Mutating a minibinder against an AprI/Inh family inhibitor

The target is an AprI/Inh family metalloprotease inhibitor from the Pseudomonas chlororaphis group.

Target sequence: MTPHTLSCKTATWLLATLTIFYGALTMASSLRLADPSELVGHWQLQQAADPANGCTLDLLQNAALGDGAECLSKWIGEAAVGWFPEPDGIAITGREGSKVIFFSRQKDGLYEARLKSDGLIVLQRAAN

Starting binder sequence: GPIPEWIRQRLGNTRDPKEVMYGLKDLLDYYKRLKDKASEEEREEIVREYFEAREATIKERLN

Predicted structure:
Amino acid sequence: MTPHTLSCKTATWLLATLTIFYGALTMASSLRLADPSELVGHWQLQQAADPANGCTLDLLQNAALGDGAECLSKWIGEAAVGWFPEPDGIAITGREGSKVIFFSRQKDGLYEARLKSDGLIVLQRAAN
Amino acid sequence: GPIPEWIRQRLGNTRDPKEVMYGLKDLLDYYKRLKDKASEEEREEIVREYFEAREATIKERLN
């Protein structure tokens, strides 16, 4: 058995198979869905451009927003009333139940969203 | 099944077409984020998975 008998078709197939496996592993690492109990509680909202004028945001167990909902509503320009986890983030919902903004997970306890103005909002666990 | 669990949680027990459409939009948004992160080789599978999930959700909730 010599290496020069390996056909181009065999080599092409092996390369294609490896690429598929690599891609699948990459996609799996981005699919983490937080349990609602991980997310319930007190958070802090800040605009990156003006961090001194932040708000708290309470995520309630019944999927409603508590304190801070009005502050977030002002920043996004429409009502923010509820939330639910999605893979890779937290969705905020409006009065009709549609998603009005999405906070992408950067790491556990740290999420980010973009306003229509392209301003960055940071959502992170509040100090107790 | 082909319907992701987080979509089932999002929709609860609703059969209201407006509320189902909000969930379908959220599903589309999610698969767009996956596709934006994906290599060219991964994108065909992501698109196939999206259409399977969308079709199953419509069949379950709107039929």

Every structure and outcome here is a computed prediction, and none comes from a measurement.

1. K18Y puts an aromatic ring in place of a flexible, positive side chain on helix 2 of the binder, where Lys18 only grazes the target's Glu96. Predicted affinity is far lower, and the starting design remains the running best. The variant cannot be placed reliably on the target, so the contacts of Tyr18 are unknown. Losing a positive charge near an acidic residue may matter, but so faint a contact hardly explains so large an effect.

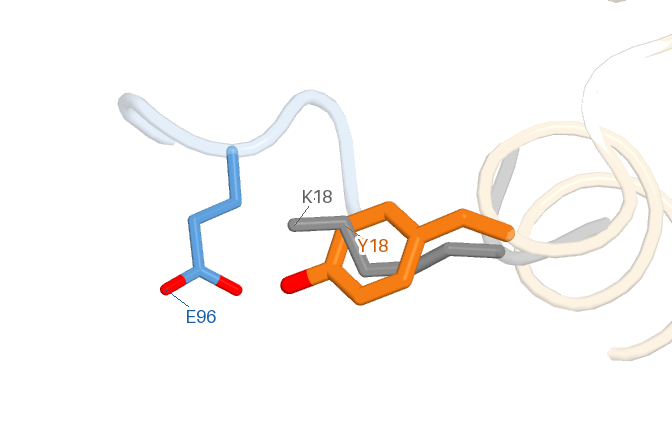
K18Y overlaid on the earlier pose, with the old side chain in gray, the new one in orange and target Glu96 in blue. These views use one predicted model apiece and draw its polar contacts as dashes; a bond that most other predictions lack is treated as absent in the text.

2. E19M replaces an acid with methionine on helix 2, where the binder's Glu19 has no lasting contact with the target. The result is a large predicted gain, and the variant becomes the running best. Met19 rests against target Gly97, while elsewhere binder Trp6 picks up a contact with target Phe84. Glycine leaves its backbone accessible, which plausibly suits a flexible nonpolar neighbor. Removing a negative charge near target Glu96 may also help.

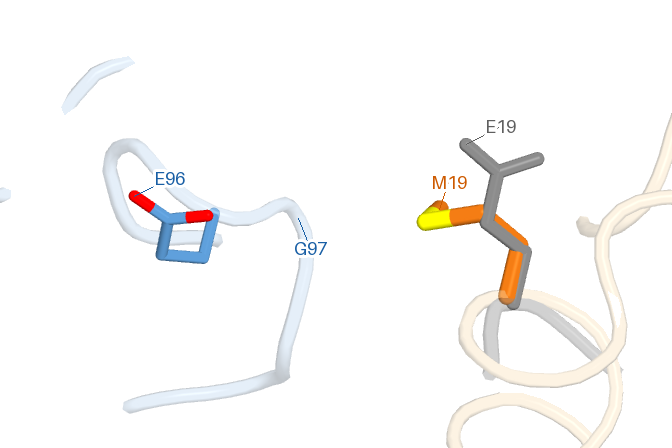
E19M beside target Glu96 and Gly97.

3. E42A trims the binder's Glu42, which lies on helix 3 against target Met27, to a methyl group. The mutation is predicted to be severely damaging and is not kept. No dependable arrangement of the complex emerges. Alanine may be too short to reach the methionine, or the acid may matter to the binder's own helices.

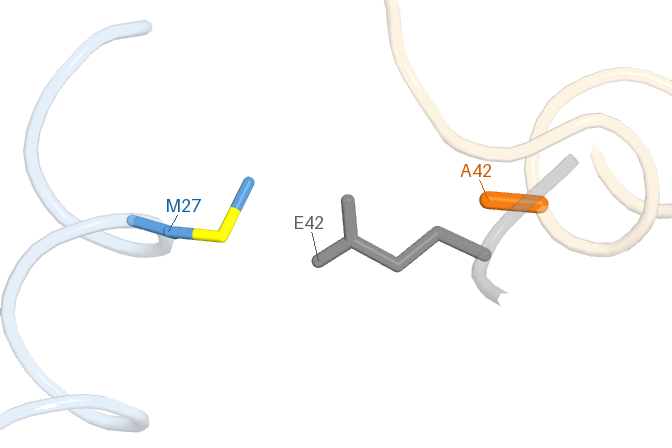
E42A near target Met27, superimposed on the earlier pose.

4. R33E reverses a charge on helix 2. The binder's Arg33 forms a salt bridge with target Glu86 and leans on target Phe102, although it also lies near the target's positive Lys99. A large predicted loss follows, so Arg33 stays. The binder's position becomes uncertain. Glutamate probably turns attraction to target Glu86 into repulsion, outweighing anything it could gain from the nearby lysine.

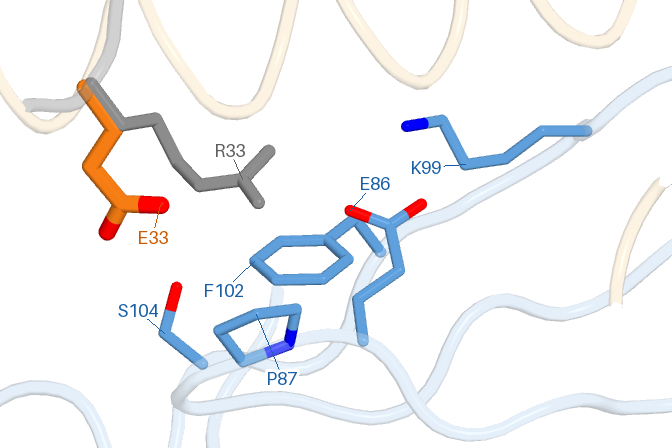
R33E on the earlier pose, among target Glu86, Pro87, Lys99 and Phe102.

5. E42Y exchanges the binder's Glu42, the helix 3 neighbor of target Met27, for a bulky aromatic residue. Predicted affinity is much lower than for the running best, which is unchanged. There is no trustworthy pose from which to read new contacts. With both alanine and tyrosine faring poorly, loss of the acid is a plausible common cause, though a contact with methionine does not explain a need for charge.

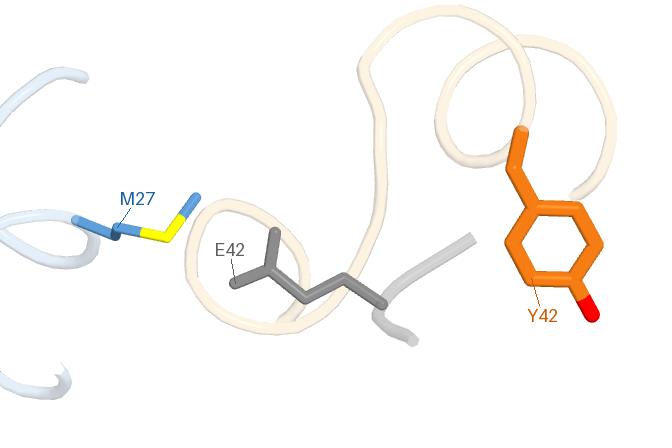
E42Y and target Met27, shown on the earlier pose.

6. R10Y+D29K+T57I alters all three binder helices. On helix 1, Arg10 lies against target Phe84 and donates a hydrogen bond to the backbone of target Gly97. On helix 2, Asp29 forms a salt bridge with target Lys99, while Thr57 on helix 3 has no regular partner on the target. The combination is predicted to be highly damaging and is dropped. The complex has no well-defined geometry. Tyrosine may miss the backbone hydrogen bond, and binder Lys29 would face another lysine, but this variant cannot apportion the loss.

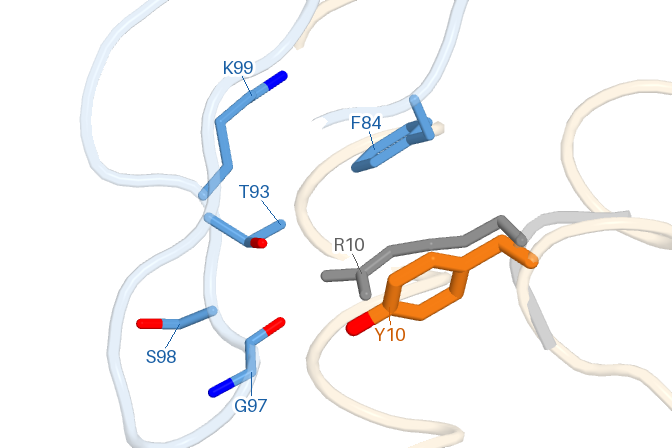
R10Y overlaid on the earlier pose, near target Phe84, Gly97 and Lys99.

7. K35Y places tyrosine on helix 2, where the binder's Lys35 makes no consistent contact with the target. Predicted affinity is higher, and K35Y joins E19M in the running best. Tyr35 has no stable contact either, but the binder shifts. Its Tyr30 now meets target Asp88, its Arg33 gains a salt bridge to that same aspartate, and its Leu34 leaves target Leu31. The benefit seems indirect, perhaps arising from a better seating of helix 2 against this acidic loop.

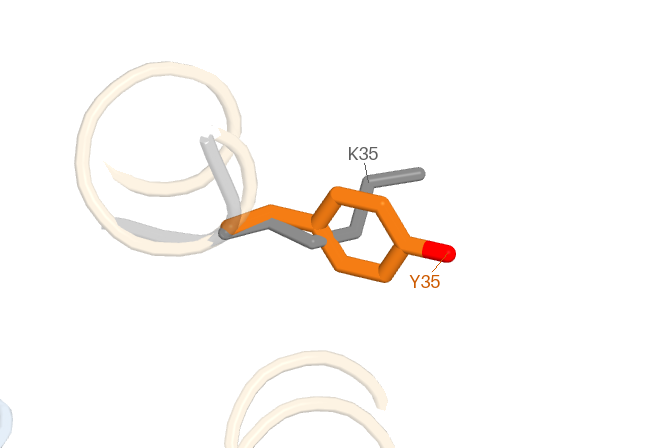
K35Y with the old binder superimposed on the new pose and no target residue near enough to draw.

8. Y30W enlarges an aromatic side chain on helix 2, where binder Tyr30 sits against target Pro87 and Asp88. This gives a large predicted loss, and tyrosine is retained. Trp30 contacts target Glu86 and Pro87 and forms a hydrogen bond with target Asp88, while the pose moves. These contacts look reasonable and do not themselves explain the loss. The wider ring may push the rest of the binder out of its preferred alignment.

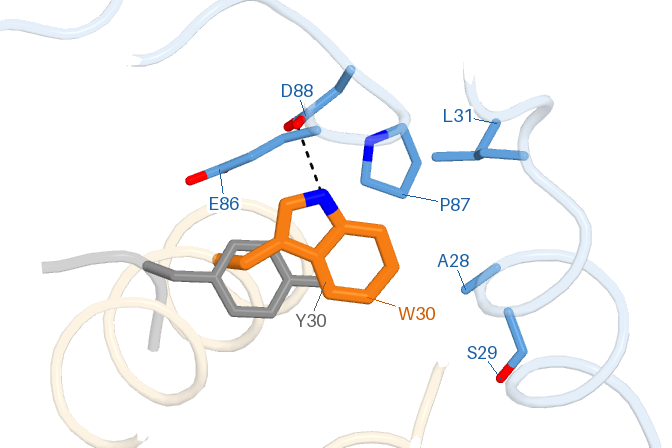
Y30W with target Leu31, Glu86, Pro87 and Asp88.

9. W6F+K25E+R48K combines a smaller ring, a charge reversal and an exchange of basic residues. The binder's Trp6, on helix 1, touches target Leu33, Phe84, Glu86 and Pro87, whereas its Lys25 on helix 2 and Arg48 on helix 3 have no persistent target contacts. The set is predicted to be advantageous, and all three mutations enter the running best. Phe6 keeps the tryptophan's partners except Phe84, and Glu25 and Lys48 remain unengaged. Binder Glu5 now reaches target Leu33, and binder Asp26 loses its close packing with target Lys99 but keeps the salt bridge. A compact ring may fit better between the leucine and proline, and Glu25 could attract the target's lysine from a distance, but no single mutation can be credited.

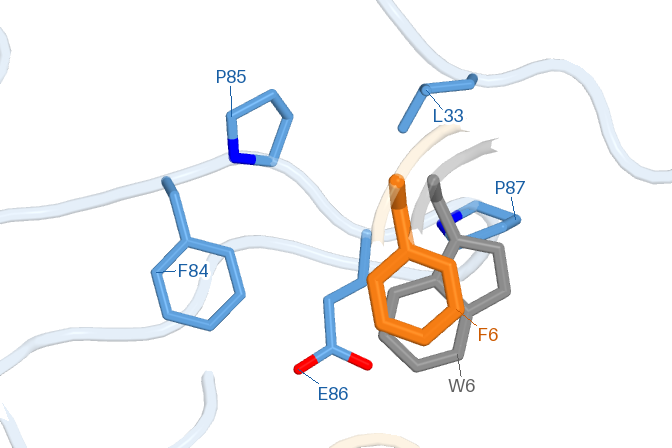
W6F among target Leu33, Phe84, Glu86 and Pro87.

10. D26S removes a charge from mixed surroundings: the binder's Asp26, on helix 2, pairs with target Lys99 but also sits close to the target's acidic Glu86. Predicted affinity is lower, so the running best keeps its aspartate. Ser26 only brushes those two residues. The pose adjusts, with binder Tyr22 gaining packing and a hydrogen bond to target Glu96, and binder Asp29 pressing against target Lys99. The lost salt bridge appears to be worth more than these contacts and the relief of repulsion together.

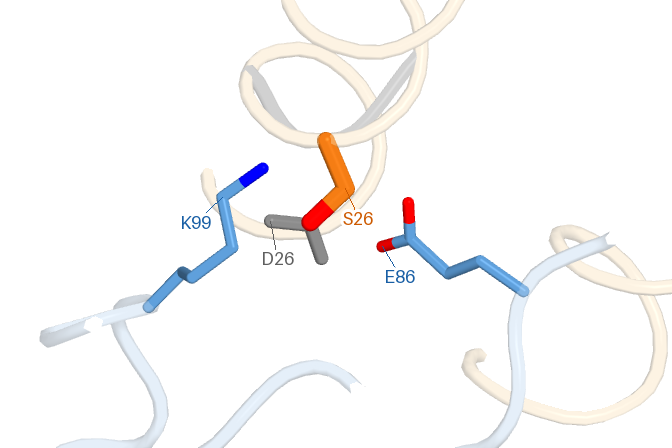
D26S near target Glu86 and Lys99, with the old binder overlaid on the new pose.

11. R10M substitutes a long, uncharged side chain for the binder's Arg10, which reaches from helix 1 to target Phe84 and the backbone of target Gly97. The predicted loss is large, and the mutation is discarded. The variant finds no convincing placement. Methionine could in principle lie against a phenyl ring, but its side chain cannot donate a hydrogen bond, suggesting that nonpolar contact alone is insufficient here.

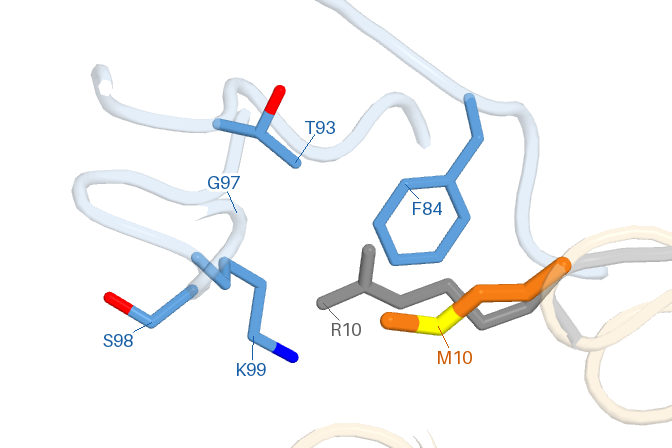
R10M on the earlier pose, with target Phe84, Thr93 and Gly97.

12. F6Y+Y22I+E42L changes one residue in each binder helix. Phe6 contacts target Leu33, Glu86 and Pro87, Tyr22 lies along target Gly97 and Ser98, and Glu42 by now only skims target Met27. Predicted affinity is far lower, and none of the three is carried forward. Tyr6 keeps the old contacts and adds target Phe84, Ile22 retains only target Gly97, and Leu42 scarcely reaches target Ile20 and Met27. Binder Asp29 gains packing against target Lys99, but binder Asp26 loses its salt bridge to it. That broken pair may contribute, as may removal of the acid at binder position 42, though the effects cannot be separated.

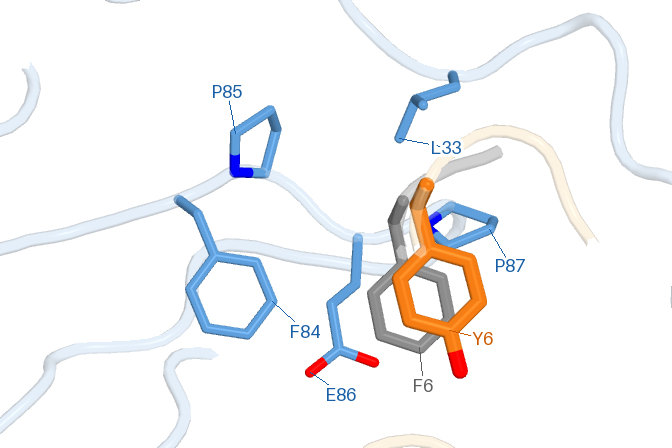
F6Y beside target Leu33, Phe84, Glu86 and Pro87.

13. R10Y, now on its own, puts tyrosine where the binder's Arg10 meets target Phe84 and hydrogen bonds to target Gly97. It is predicted to be strongly damaging, leaving the running best as it is. No reliable complex is obtained. In this background the mutation needs neither of its companions from variant 6 to produce a loss. The rigid ring probably cannot put its hydroxyl where arginine reaches the target's backbone.

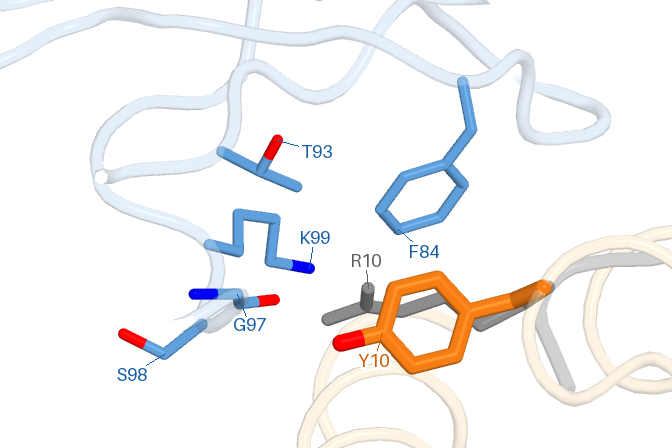
R10Y superimposed on the earlier pose, alongside target Phe84, Thr93 and Gly97.

14. R10N offers a short, neutral amide in place of binder Arg10 and its contacts with target Phe84 and Gly97. The variant shows a large predicted loss and is set aside. Its orientation on the target is unresolved. Asparagine can donate hydrogen bonds but probably lacks the reach. Together with methionine and tyrosine, it suggests that this site depends on arginine's combination of length, charge and hydrogen bond donors.

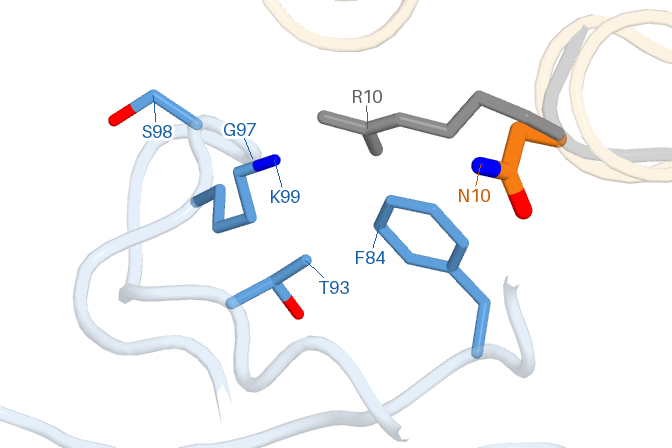
R10N on the earlier pose, near target Phe84, Gly97 and Ser98.

15. K18Y is applied to the current running best, whose Lys18 on helix 2 makes glancing contact with target Glu96. Predicted affinity is much lower, and lysine stays. This time the binder can be placed, and Tyr18 has no sustained contact with the target. The contacts offer little explanation, but a similar result in two backgrounds suggests that the lysine contributes through longer-range attraction or through the binder's own structure.

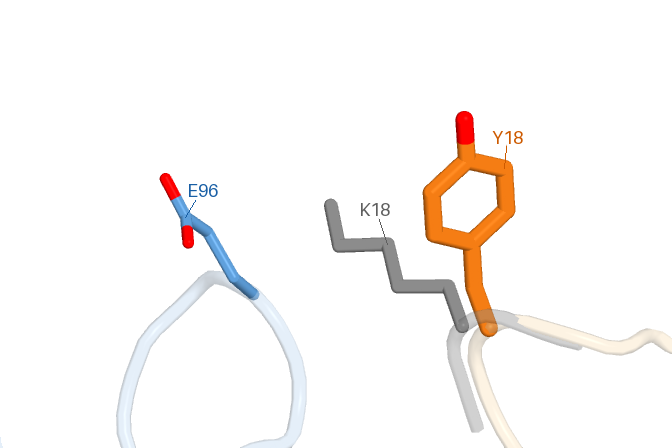
K18Y with target Glu96.

16. F6R brings a positive charge to helix 1, where binder Phe6 nestles among target Leu33, Glu86 and Pro87. The change is predicted to be very damaging and is not adopted. Arg6 cannot be assigned contacts because the pose is too uncertain. Although the target's Glu86 might seem a natural partner for arginine, the neighboring leucine and proline probably favor a flat, nonpolar face.

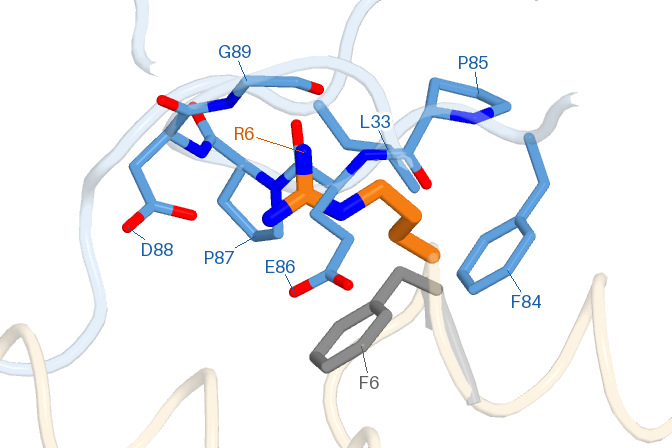
F6R overlaid on the earlier pose, among target Leu33, Glu86, Pro87 and Asp88.

17. F6L swaps the ring of binder Phe6, which lies against target Leu33, Glu86 and Pro87, for a branched aliphatic side chain. A large predicted loss results, so phenylalanine remains. The variant has no clear seat on the target. Hydrophobicity alone appears insufficient: aromatic rings often stack well against proline, and leucine presents a smaller, less even surface.

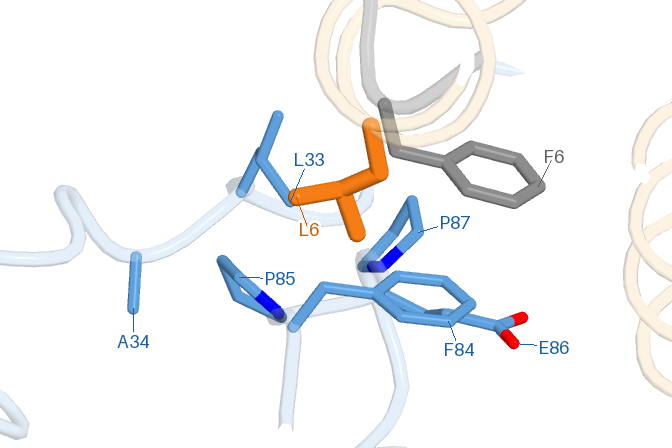
F6L on the earlier pose, with target Leu33, Phe84, Glu86 and Pro87.

18. Y22N replaces the binder's Tyr22, which extends from helix 2 over target Gly97 and Ser98, with a small polar residue. It is predicted to be tolerated, with essentially no change, and the running best keeps tyrosine. Asn22 still touches target Ser98 but gives up target Gly97. The ring therefore seems dispensable here, in contrast to the one at binder position 6.

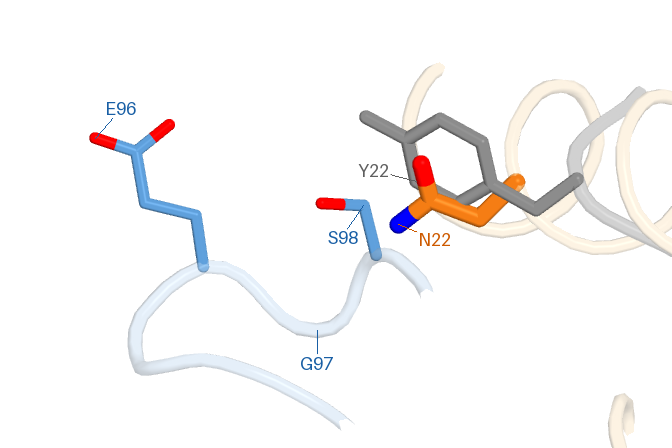
Y22N beside target Glu96, Gly97 and Ser98.

The best design overall is variant 9, which carries W6F+E19M+K25E+K35Y+R48K relative to the start. Its predicted affinity is far higher than that of the starting design, and its interface is modelled with confidence.

Final binder sequence: GPIPEFIRQRLGNTRDPKMVMYGLEDLLDYYKRLYDKASEEEREEIVKEYFEAREATIKERLN

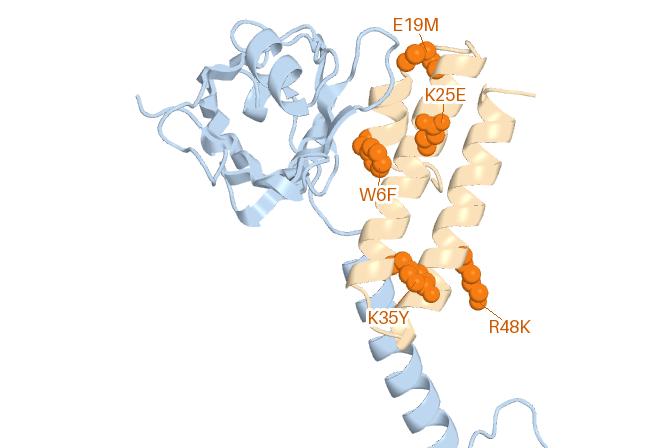
The final complex, with the target in pale blue, the binder in pale orange and side chains that differ from the start as orange spheres.

Against this target, the predictions favor a binder with two anchors on helix 1. One is an aromatic ring at position 6, phenylalanine in the best design, set against target Leu33, Glu86 and Pro87. The other is arginine at position 10, spanning target Phe84 and the backbone of target Gly97. On helix 2 they favor complementary charges, with binder Asp26 and Asp29 facing target Lys99 and binder Arg33 bridging target Glu86 and Asp88. Between them, binder Tyr30 covers target Pro87 and Asp88.

Around this core, the predictions prefer methionine at binder position 19 and tyrosine at 35, although neither is among the steady contacts of the final model. They also favor keeping binder Lys18 and Glu42, for reasons the contacts leave unclear, while position 22 accepts either tyrosine or asparagine. The binder changes they disfavor include replacing Arg10, putting leucine or arginine at position 6, enlarging Tyr30 to tryptophan, removing the acid at position 26 and reversing the charge at position 33.